Side-chain substitutions in a nanobody against serine acetyltransferase

The target was serine acetyltransferase from Rhodobacterales.

Target sequence: MPETKPRMSTIDPVWQRVCDEAVAAIQAEPLLGGLIHSSLLHHPSMERALAYRFSLKLASGEMSEQILREIADEAFSRDPDLGQMARADIMAVFERDPACHRFLQPILFFKGYQAVQAYRIGHWLWTQGRIDLAYFVQMRVSEVFGVDIHPAAKVGRGLMIDHAHSIVIGETAVVGDNVSMLHSVTLGGTGKEDGDRHPKIGNGVLIGAGAKVLGNIHVGHCSRIAAGSVVLHDVPPCSTVAGVPARVVGEAGCAQPSVTMDQLIADQA

Starting nanobody, numbered sequentially along the chain: QLQLVESGGGLVQAGGSMRLSCAASRNTDKFRVGWHRQAPGKQRELVAKILADIAEYADSVKGRFTISRDNTKNTVYLQMNSLKVEDTAVYYCAAMDSRDRQYYWGQGTQVTVSS

Structure prediction before any mutation:
């Protein structure tokens, strides 16, 4: 394609794929045609579709769909990184979840993805000084999706929460890029400290179902935390830890990142 | 297990074009597939990568190289245009399955750009 025209409509391949899938899905299941059209094809962009999903899922007798949609539309408009993170998160789910075969599945059916996007809107509100509105979003996300992420928590892109039930991520937690976690994961505190008291999760960490990571501890990049573990101390990079309390039980097979999962590094192992 | 076989390398004049192919033994739509290159005496570097239909490029090749995928042929392509002498290298296809964190590499194909 010659570079003689604006590239914005040809640069959103994630949204294009979602729309192509939606057309096929309507043909395959007419009973869902209204849902798929109103959630996806009606909208001119991924951001507008996500704002609609946010508003529809979080609306209640306390706050209307229209108000919530206006909030989400403003967030996506004023912080373009929210849309970029939403795309990175879909790609993460598609890449890592063997049950994900289409880009539309996280948007329509995977509540872990939906909860993460709603948290990101709540975090944006928090950074704008809209503190009580951020708390309101936190509460609704917890009620609707079973995912309780404090709006002050800092969460990187490419996050996958699989089978999102009973997730807790505390106020001072930092979660790196490309982290995966399963259900019933806690990133919380252990003591009576008021300050920086929650875990710091490195890039590419995998946190197994039911794991409890507690305290202001660092989990090194690319490490794996086995299901059910209670992690109370720092975890070295590229390590597998397991148990109650958790201890290093092996390596995790992470080569050398310039320390991100986004680079393919030949022959470093 | 995944097997990758590169083809399409050879000799080309500066300013010319060439297309490399990476044939995979099975579908790689869920794999992060990339082209790397290693010039004599240099470290292997990432040139382009693709996951599904989403491509990213190293700054040194943006606008000149295009990575693409044909899932009906289990093949990833690297179209290289406006070739420069500094593009001379052995080009390797690599794929990474993030679920098992395994890297799979092809044998490489030589690209030589003459002035």
């Amino acid at each position: 394609m010659p570079e003689t025209k604006p590239r914005m409509s040809t640069i959103d391949p994630v949204w294009q794929r979602v729309c192509d899938e939606a057309v096929a899905a309507i043909q395959a299941e007419p009973l869902l045609g209204g849902l798929i059209h109103s959630s996806l094809l009606h909208h001119p962009s991924m951001e507008r579709a996500l704002a609609y999903r946010f508003s529809l899922k979080l609306a209640s007798g306390e706050m209307s769909e229209q108000i919530l949609r206006e909030i989400a539309d403003e967030a996506f408009s004023r912080d373009p990184d929210l849309g970029q993170m939403a795309r990175a998160d879909i790609m993460a789910v598609f890449e890592r979840d063997p049950a994900c075969h289409r880009f539309l599945q996280p948007i329509l059916f995977f509540k872990g993805y939906q909860a993460v996007q709603a948290y990101r809107i709540g975090h944006w509100l928090w950074t704008q000084g809209r503190i009580d509105l951020a708390y309101f979003v936190q509460m609704r996300v917890s009620e609707v999706f079973g995912v309780d992420i404090h709006p002050a928590a800092k969460v990187g892109r490419g996050l996958m929460i699989d089978h999102a039930h009973s997730i807790v991520i505390g106020e001072t937690a930092v979660v790196g890029d490309n982290v995966s976690m399963l259900h019933s994961v806690t990133l919380g505190g252990t003591g009576k400290e008021d300050g920086d008291r929650h875990p710091k999760i490195g890039n590419g960490v995998l946190i197994g179902a039911g794991a409890k990571v507690l305290g202001n501890i660092h989990v090194g990049h690319c490490s794996r935390i086995a299901a059910g573990s209670v992690v109370l101390h720092d975890v070295p990079p590229c390590s597998t830890v397991a148990g109650v309390p958790a201890r290093v039980v092996g390596e995790a097979g992470c080569a050398q990142p310039s320390v991100t999962m986004d680079q393919l590094i030949a022959d470093q192992a | 297990q995944l097997q990758l076989v590169e083809s399409g390398g050879g000799l080309v004049q500066a300013g010319g074009s060439m297309r490399l192919s990476c044939a995979a033994s099975r579908n790689t739509d869920k794999f992060r597939v990339g082209w790397h290159r290693q010039a004599p005496g240099k470290q292997r570097e990432l040139v382009a990568k693709i996951l599904a239909d989403i491509a990213e490029y190293a700054d040194s090749v943006k606008g000149r190289f295009t990575i693409s995928r044909d899932n009906t042929k289990n093949t990833v392509y690297l179209q290289m245009n406006s070739l420069k002498v500094e593009d001379t290298a052995v080009y390797y296809c690599a794929a990474m399955d993030s679920r098992d964190r395994q890297y799979y590499w092809g044998q490489g194909t030589q690209v030589t750009v003459s002035s």

All structures and binding effects here are computed predictions, and experiments might show otherwise.

Trial 1 made the substitution p.Ala52Pro in the binder's CDR2 loop, and the predicted verdict was strongly destabilizing for binding. Ala52 had rested against target Phe94 and Phe103. The variant could not be placed reliably on the target, so its contacts offered no explanation. Proline restricts the backbone and may have distorted the loop. The starting design remained the current lead.

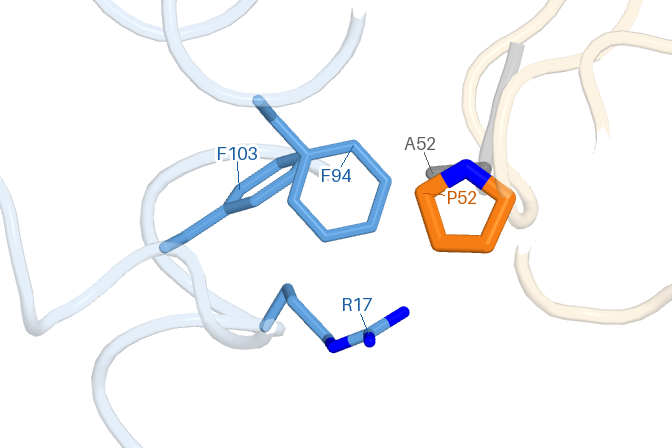
The p.Ala52Pro site, with the old side chain in gray, the new one in orange, and target Arg17, Phe94 and Phe103 in blue. In every panel, a dashed line is a polar contact in that particular model; the discussion ignores those that don't recur across predictions.

In trial 2, predicted binding after p.Lys49Tyr in CDR2 was essentially unchanged. Lys49 had only grazed target Gln263. In a shifted pose, tyrosine lay against target Met261 and Leu264 and hydrogen-bonded to Gln268. These added contacts brought no evident benefit, and lysine was kept.

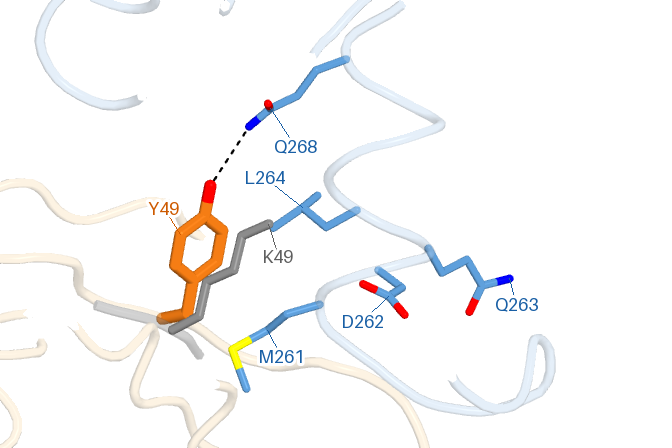
The p.Lys49Tyr substitution with target Met261, Gln263, Leu264 and Gln268.

Trial 3 introduced p.Arg32Trp in CDR1, which on this prediction would make binding stronger. Arg32 had formed a salt bridge with target Glu95. Tryptophan gave up that charge pair but still touched Glu95 and also reached target Met91. As the pose shifted, binder Leu51 met target Phe94, and binder Trp105 met target Ile265. Broader nonpolar contact probably outweighed the salt bridge. This variant became the current lead.

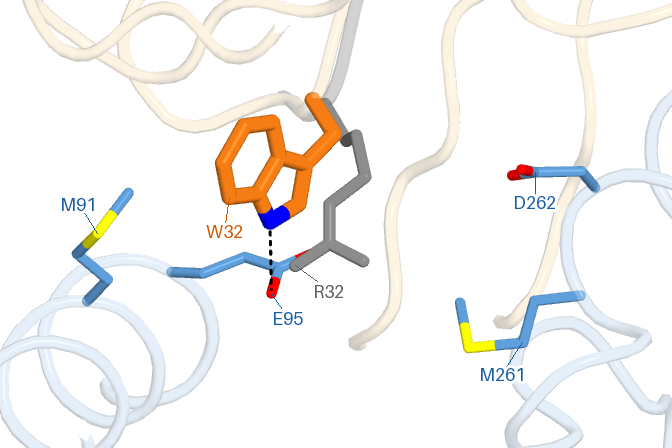
The p.Arg32Trp substitution with target Met91, Glu95, Met261 and Asp262.

Trial 4 tested p.Asp29Glu in CDR1. Judged against the current lead, its modelled hold on the target was firmer. Both acids formed a salt bridge with target Arg17, but glutamate, longer by one methylene group, also touched target Phe94. The pose moved, and binder Lys49 replaced Trp105 against target Ile265. The extra reach may have let the charge pair form more comfortably. The substitution was carried forward.

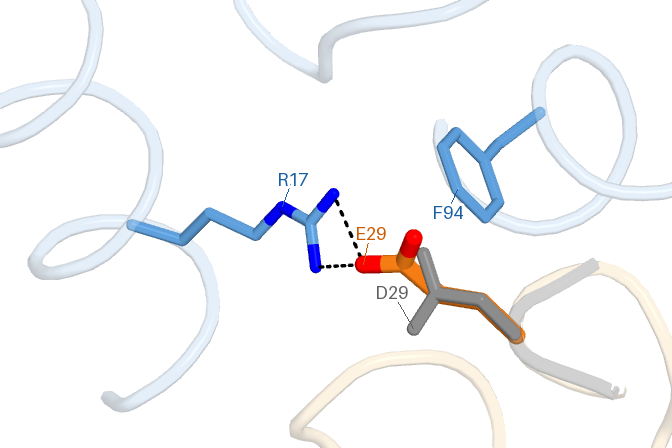
The p.Asp29Glu substitution beside target Arg17 and Phe94.

In trial 5, p.Ala52Leu was predicted to render the nanobody far less potent at binding. Leucine kept alanine's contacts with target Phe94 and Phe103 and also pressed against Arg17. In the shifted pose, binder Glu29 lost both its salt bridge to that arginine and its contact with target Phe94. The larger side chain apparently crowded a neighbouring interaction, and alanine was retained.

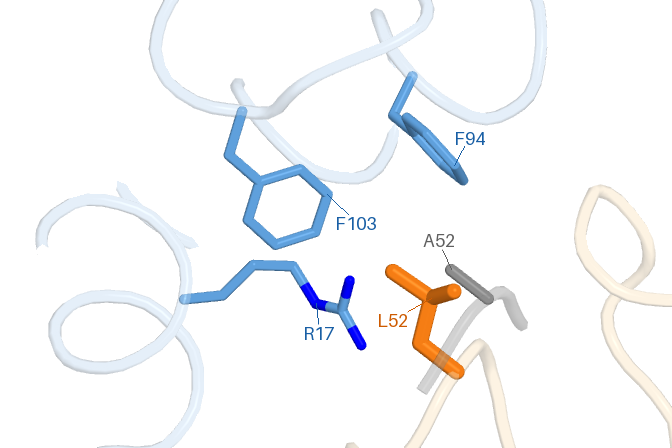
The p.Ala52Leu substitution among target Arg17, Phe94 and Phe103.

Trial 6 made the substitution p.Ile54Leu in CDR2, and the computed verdict was destabilizing for binding. Both isomers sat on the hydrophobic patch formed by target Pro13, Val14, Met91 and Phe103, while elsewhere binder Arg101 stopped packing against target Gly253. The local contacts did not explain the result, although isoleucine's branching may have fitted the patch better. The current lead stood.

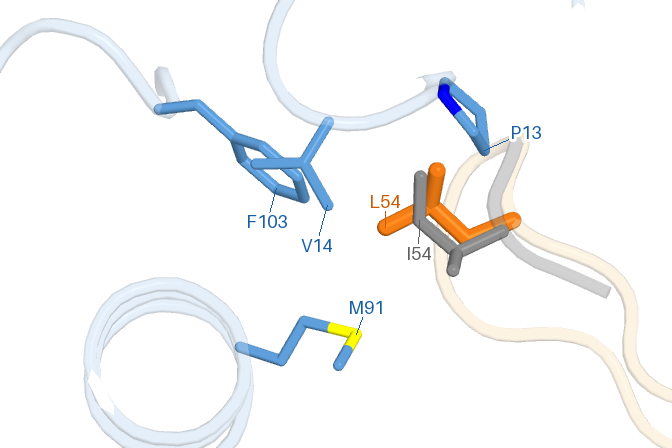
The p.Ile54Leu substitution with target Pro13, Val14, Met91 and Phe103.

In trial 7, predicted binding after p.Lys30Leu in CDR1 was greatly reduced. Lys30 had lain against target Phe94 and hydrogen-bonded to the backbone of target Phe94, Asp97 and Cys100. Leucine, whose side chain cannot donate hydrogen bonds, made no persistent contact, and the binder adopted a different pose. Lysine's amino group had probably anchored the loop among the target's carbonyl oxygens. The substitution was discarded.

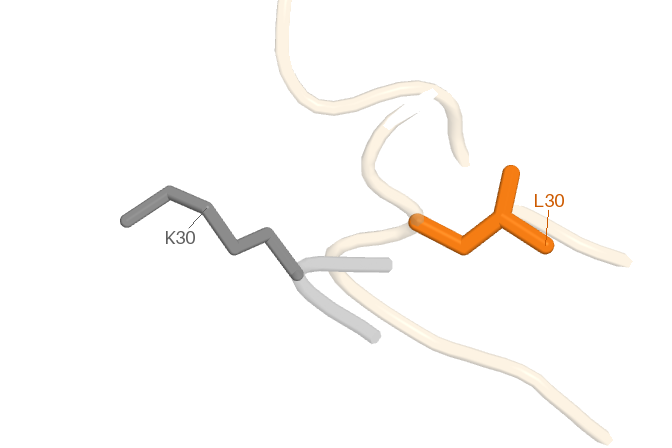
The p.Lys30Leu site, with the old binder laid onto the new pose and no target residue near enough to draw.

Trial 8 introduced p.Ala94Gln at the base of CDR3, which on this prediction would make binding little different. Binder Ala94 had just brushed target Met261, and glutamine found no lasting partner. The pose shifted, removing the contact of binder Lys49 with target Ile265 and a hydrogen bond from the backbone of binder Arg99 to target Arg224. These interactions seemed dispensable. Alanine stayed.

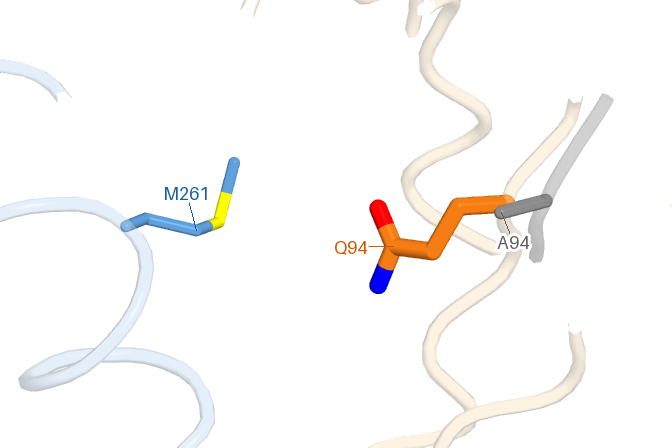
The p.Ala94Gln substitution near target Met261.

Trial 9 tested p.Tyr103Gln in CDR3. Against the current lead, its modelled hold was neither firmer nor looser. Tyr103 had leaned on target Ala255, Thr260 and Met261. Glutamine instead touched target Pro257 and hydrogen-bonded to Thr260 and the backbone of Gln256 and Pro257. Polar contacts appeared to compensate for the lost ring, and the current lead was unchanged.

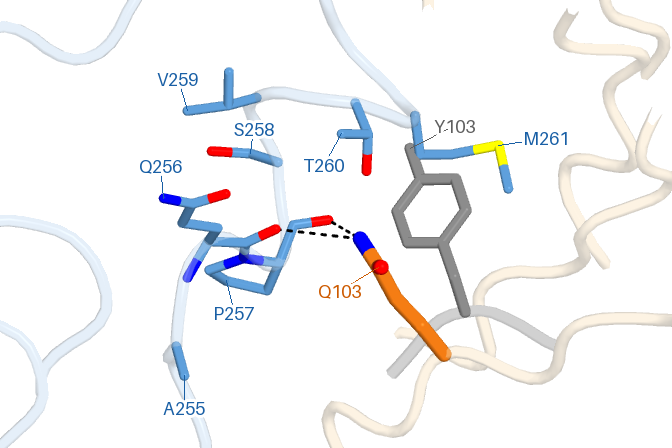
The p.Tyr103Gln substitution along the target loop from Ala255 to Met261.

In trial 10, p.Tyr103Ile left the nanobody, by prediction, about equally potent at binding. Of tyrosine's partners, isoleucine kept only target Ala255, while binder Met96 gained a contact with target Pro257. This again suggested that the position did not need an aromatic ring. The substitution was not adopted.

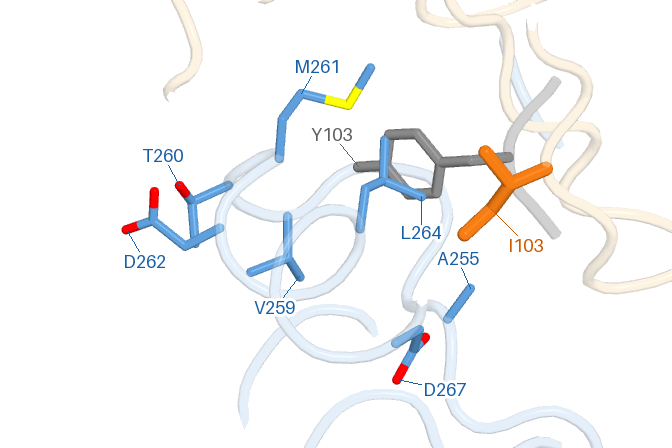
The p.Tyr103Ile substitution with target residues including Ala255, Thr260 and Met261.

Trial 11 made the substitution p.Asp53Gln in CDR2, and the predicted verdict was neutral for binding. The salt bridge from Asp53 to target Arg17 became a hydrogen bond. An uncharged polar partner may have sufficed because binder Glu29 still paired with the same arginine. Aspartate was kept.

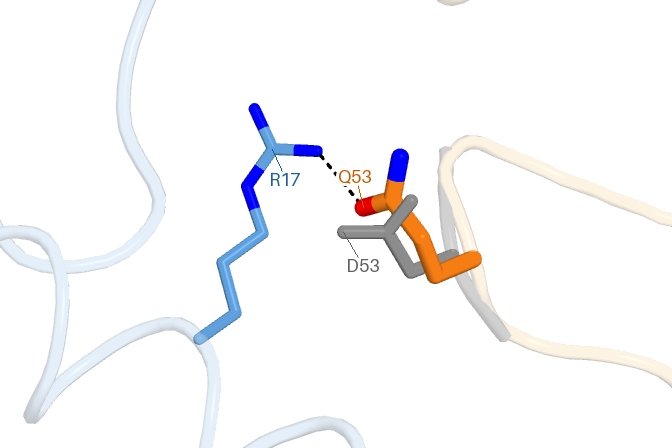
The p.Asp53Gln substitution beside target Arg17.

In trial 12, predicted binding after p.Asp97Arg in CDR3 was improved. Binder Asp97 had made no stable contact, and arginine only skimmed target Glu95. The pose shifted, however, bringing binder Trp32 against target Pro257 and binder Met96 against target Ala255 and Gln256, while the interactions lost in trial 8 dropped away again. The gain may have come from this repositioning, or from replacing a negative charge with a positive one near a glutamate. The variant became the current lead.

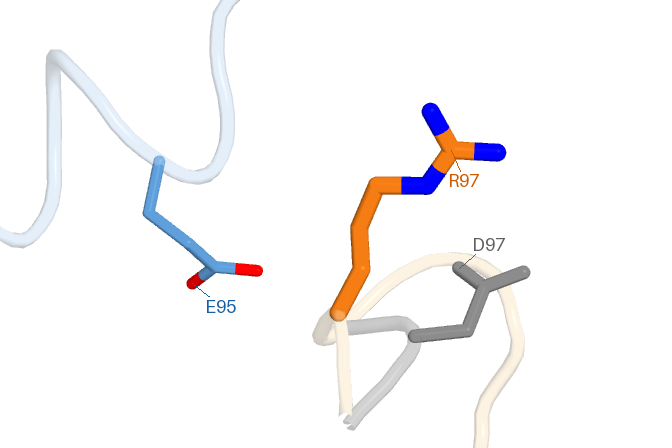
The p.Asp97Arg substitution near target Glu95.

Trial 13 introduced p.Arg101Ser in CDR3, which on this prediction would leave binding much the same. Arg101 had hydrogen-bonded to the backbone of target Cys222, Gly253 and Cys254, but lay close to the like charge of target Arg224. Serine lost those bonds, stayed against Gly253 and hydrogen-bonded to Arg224. Relief of repulsion and the new bond plausibly balanced the losses. Arginine was retained.

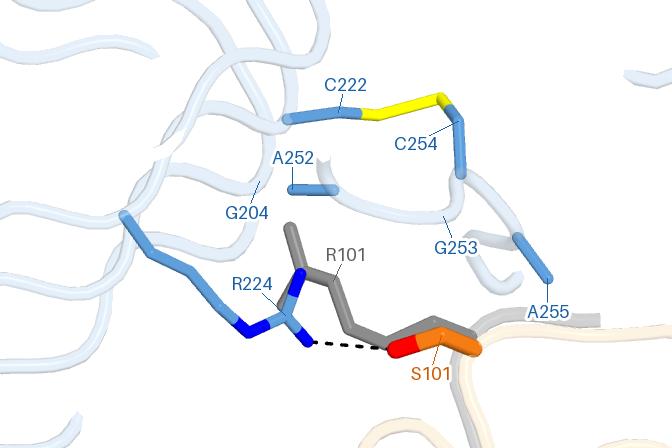
The p.Arg101Ser substitution with target Cys222, Arg224, Gly253 and Cys254.

Trial 14 tested p.Ala52Leu again, now with Arg97 in the binder. Judged against the current lead, its modelled hold was looser. Leucine once more added target Arg17 to its contacts with Phe94 and Phe103, and binder Glu29 once more lost its salt bridge. The shifted pose also parted binder Trp32 from target Pro257 and binder Met96 from target Gln256. The penalty was smaller than in trial 5, but the recurring pattern supported crowding as the cause. Alanine stayed.

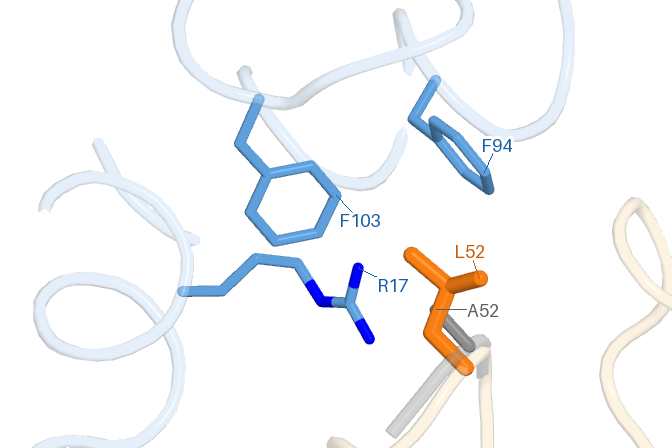
The p.Ala52Leu substitution of trial 14 with target Arg17, Phe94 and Phe103.

In trial 15, p.Tyr103Val was predicted to render the nanobody neither more nor less potent at binding. In the current lead, Tyr103 touched target Ala255 and Gln268 and hydrogen-bonded to the backbone of Gln256, whereas valine rested on target Leu264. As the pose shifted, binder Lys49 gained a salt bridge with target Asp262, while binder Met96 left target Ala255 and Gln256. Such exchanges seemed to cancel, and tyrosine was kept.

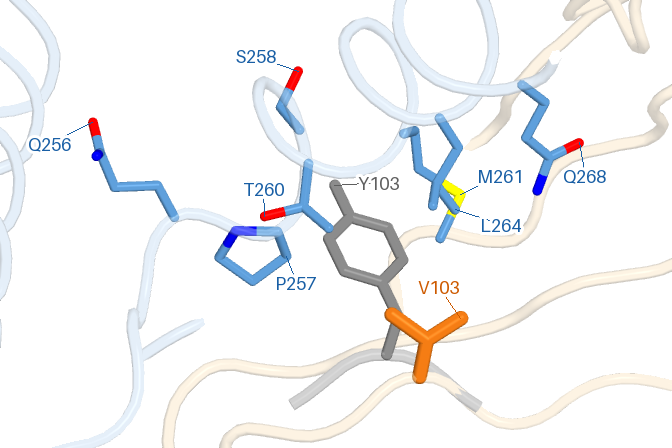
The p.Tyr103Val substitution with target residues including Gln256, Leu264 and Gln268.

The best design overall combined p.Asp29Glu, p.Arg32Trp and p.Asp97Arg. It was predicted to bind far better than the starting nanobody, and its interface was modelled with confidence.

Final sequence: QLQLVESGGGLVQAGGSMRLSCAASRNTEKFWVGWHRQAPGKQRELVAKILADIAEYADSVKGRFTISRDNTKNTVYLQMNSLKVEDTAVYYCAAMRSRDRQYYWGQGTQVTVSS

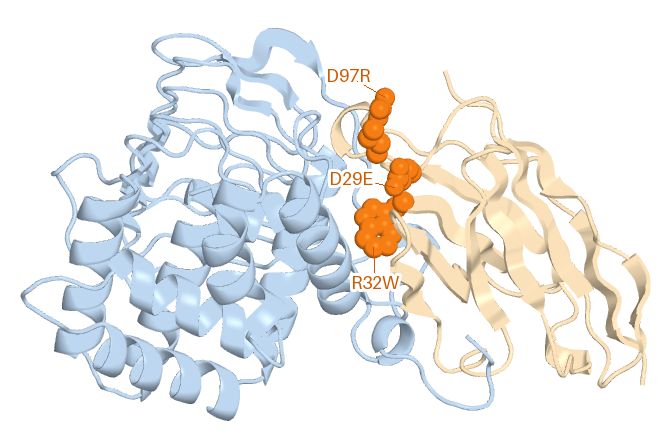
The whole final complex, with the target in pale blue, the binder in pale orange, and the side chains of binder Glu29, Trp32 and Arg97 as orange spheres.

Taken together, the predictions favored a binder whose CDR1 and CDR2 loops fitted closely around target Arg17, Met91, Phe94 and Phe103. In CDR1, they favored lysine at position 30 to bond with the target backbone, glutamate at 29 to pair with target Arg17, and tryptophan at 32 to cover target Met91. In CDR2, alongside Leu51, they favored a small alanine at 52 and isoleucine at 54 on the hydrophobic surface, while position 53 accepted aspartate or glutamine. In CDR3, arginine was preferred to aspartate at 97 despite little direct contact. Binder positions 49, 94, 101 and 103, which mostly faced the target's C-terminal loop, tolerated the substitutions tried without benefiting from them. The changes to avoid, on these predictions, were proline or added bulk at 52, leucine at 54, and a nonpolar replacement for Lys30.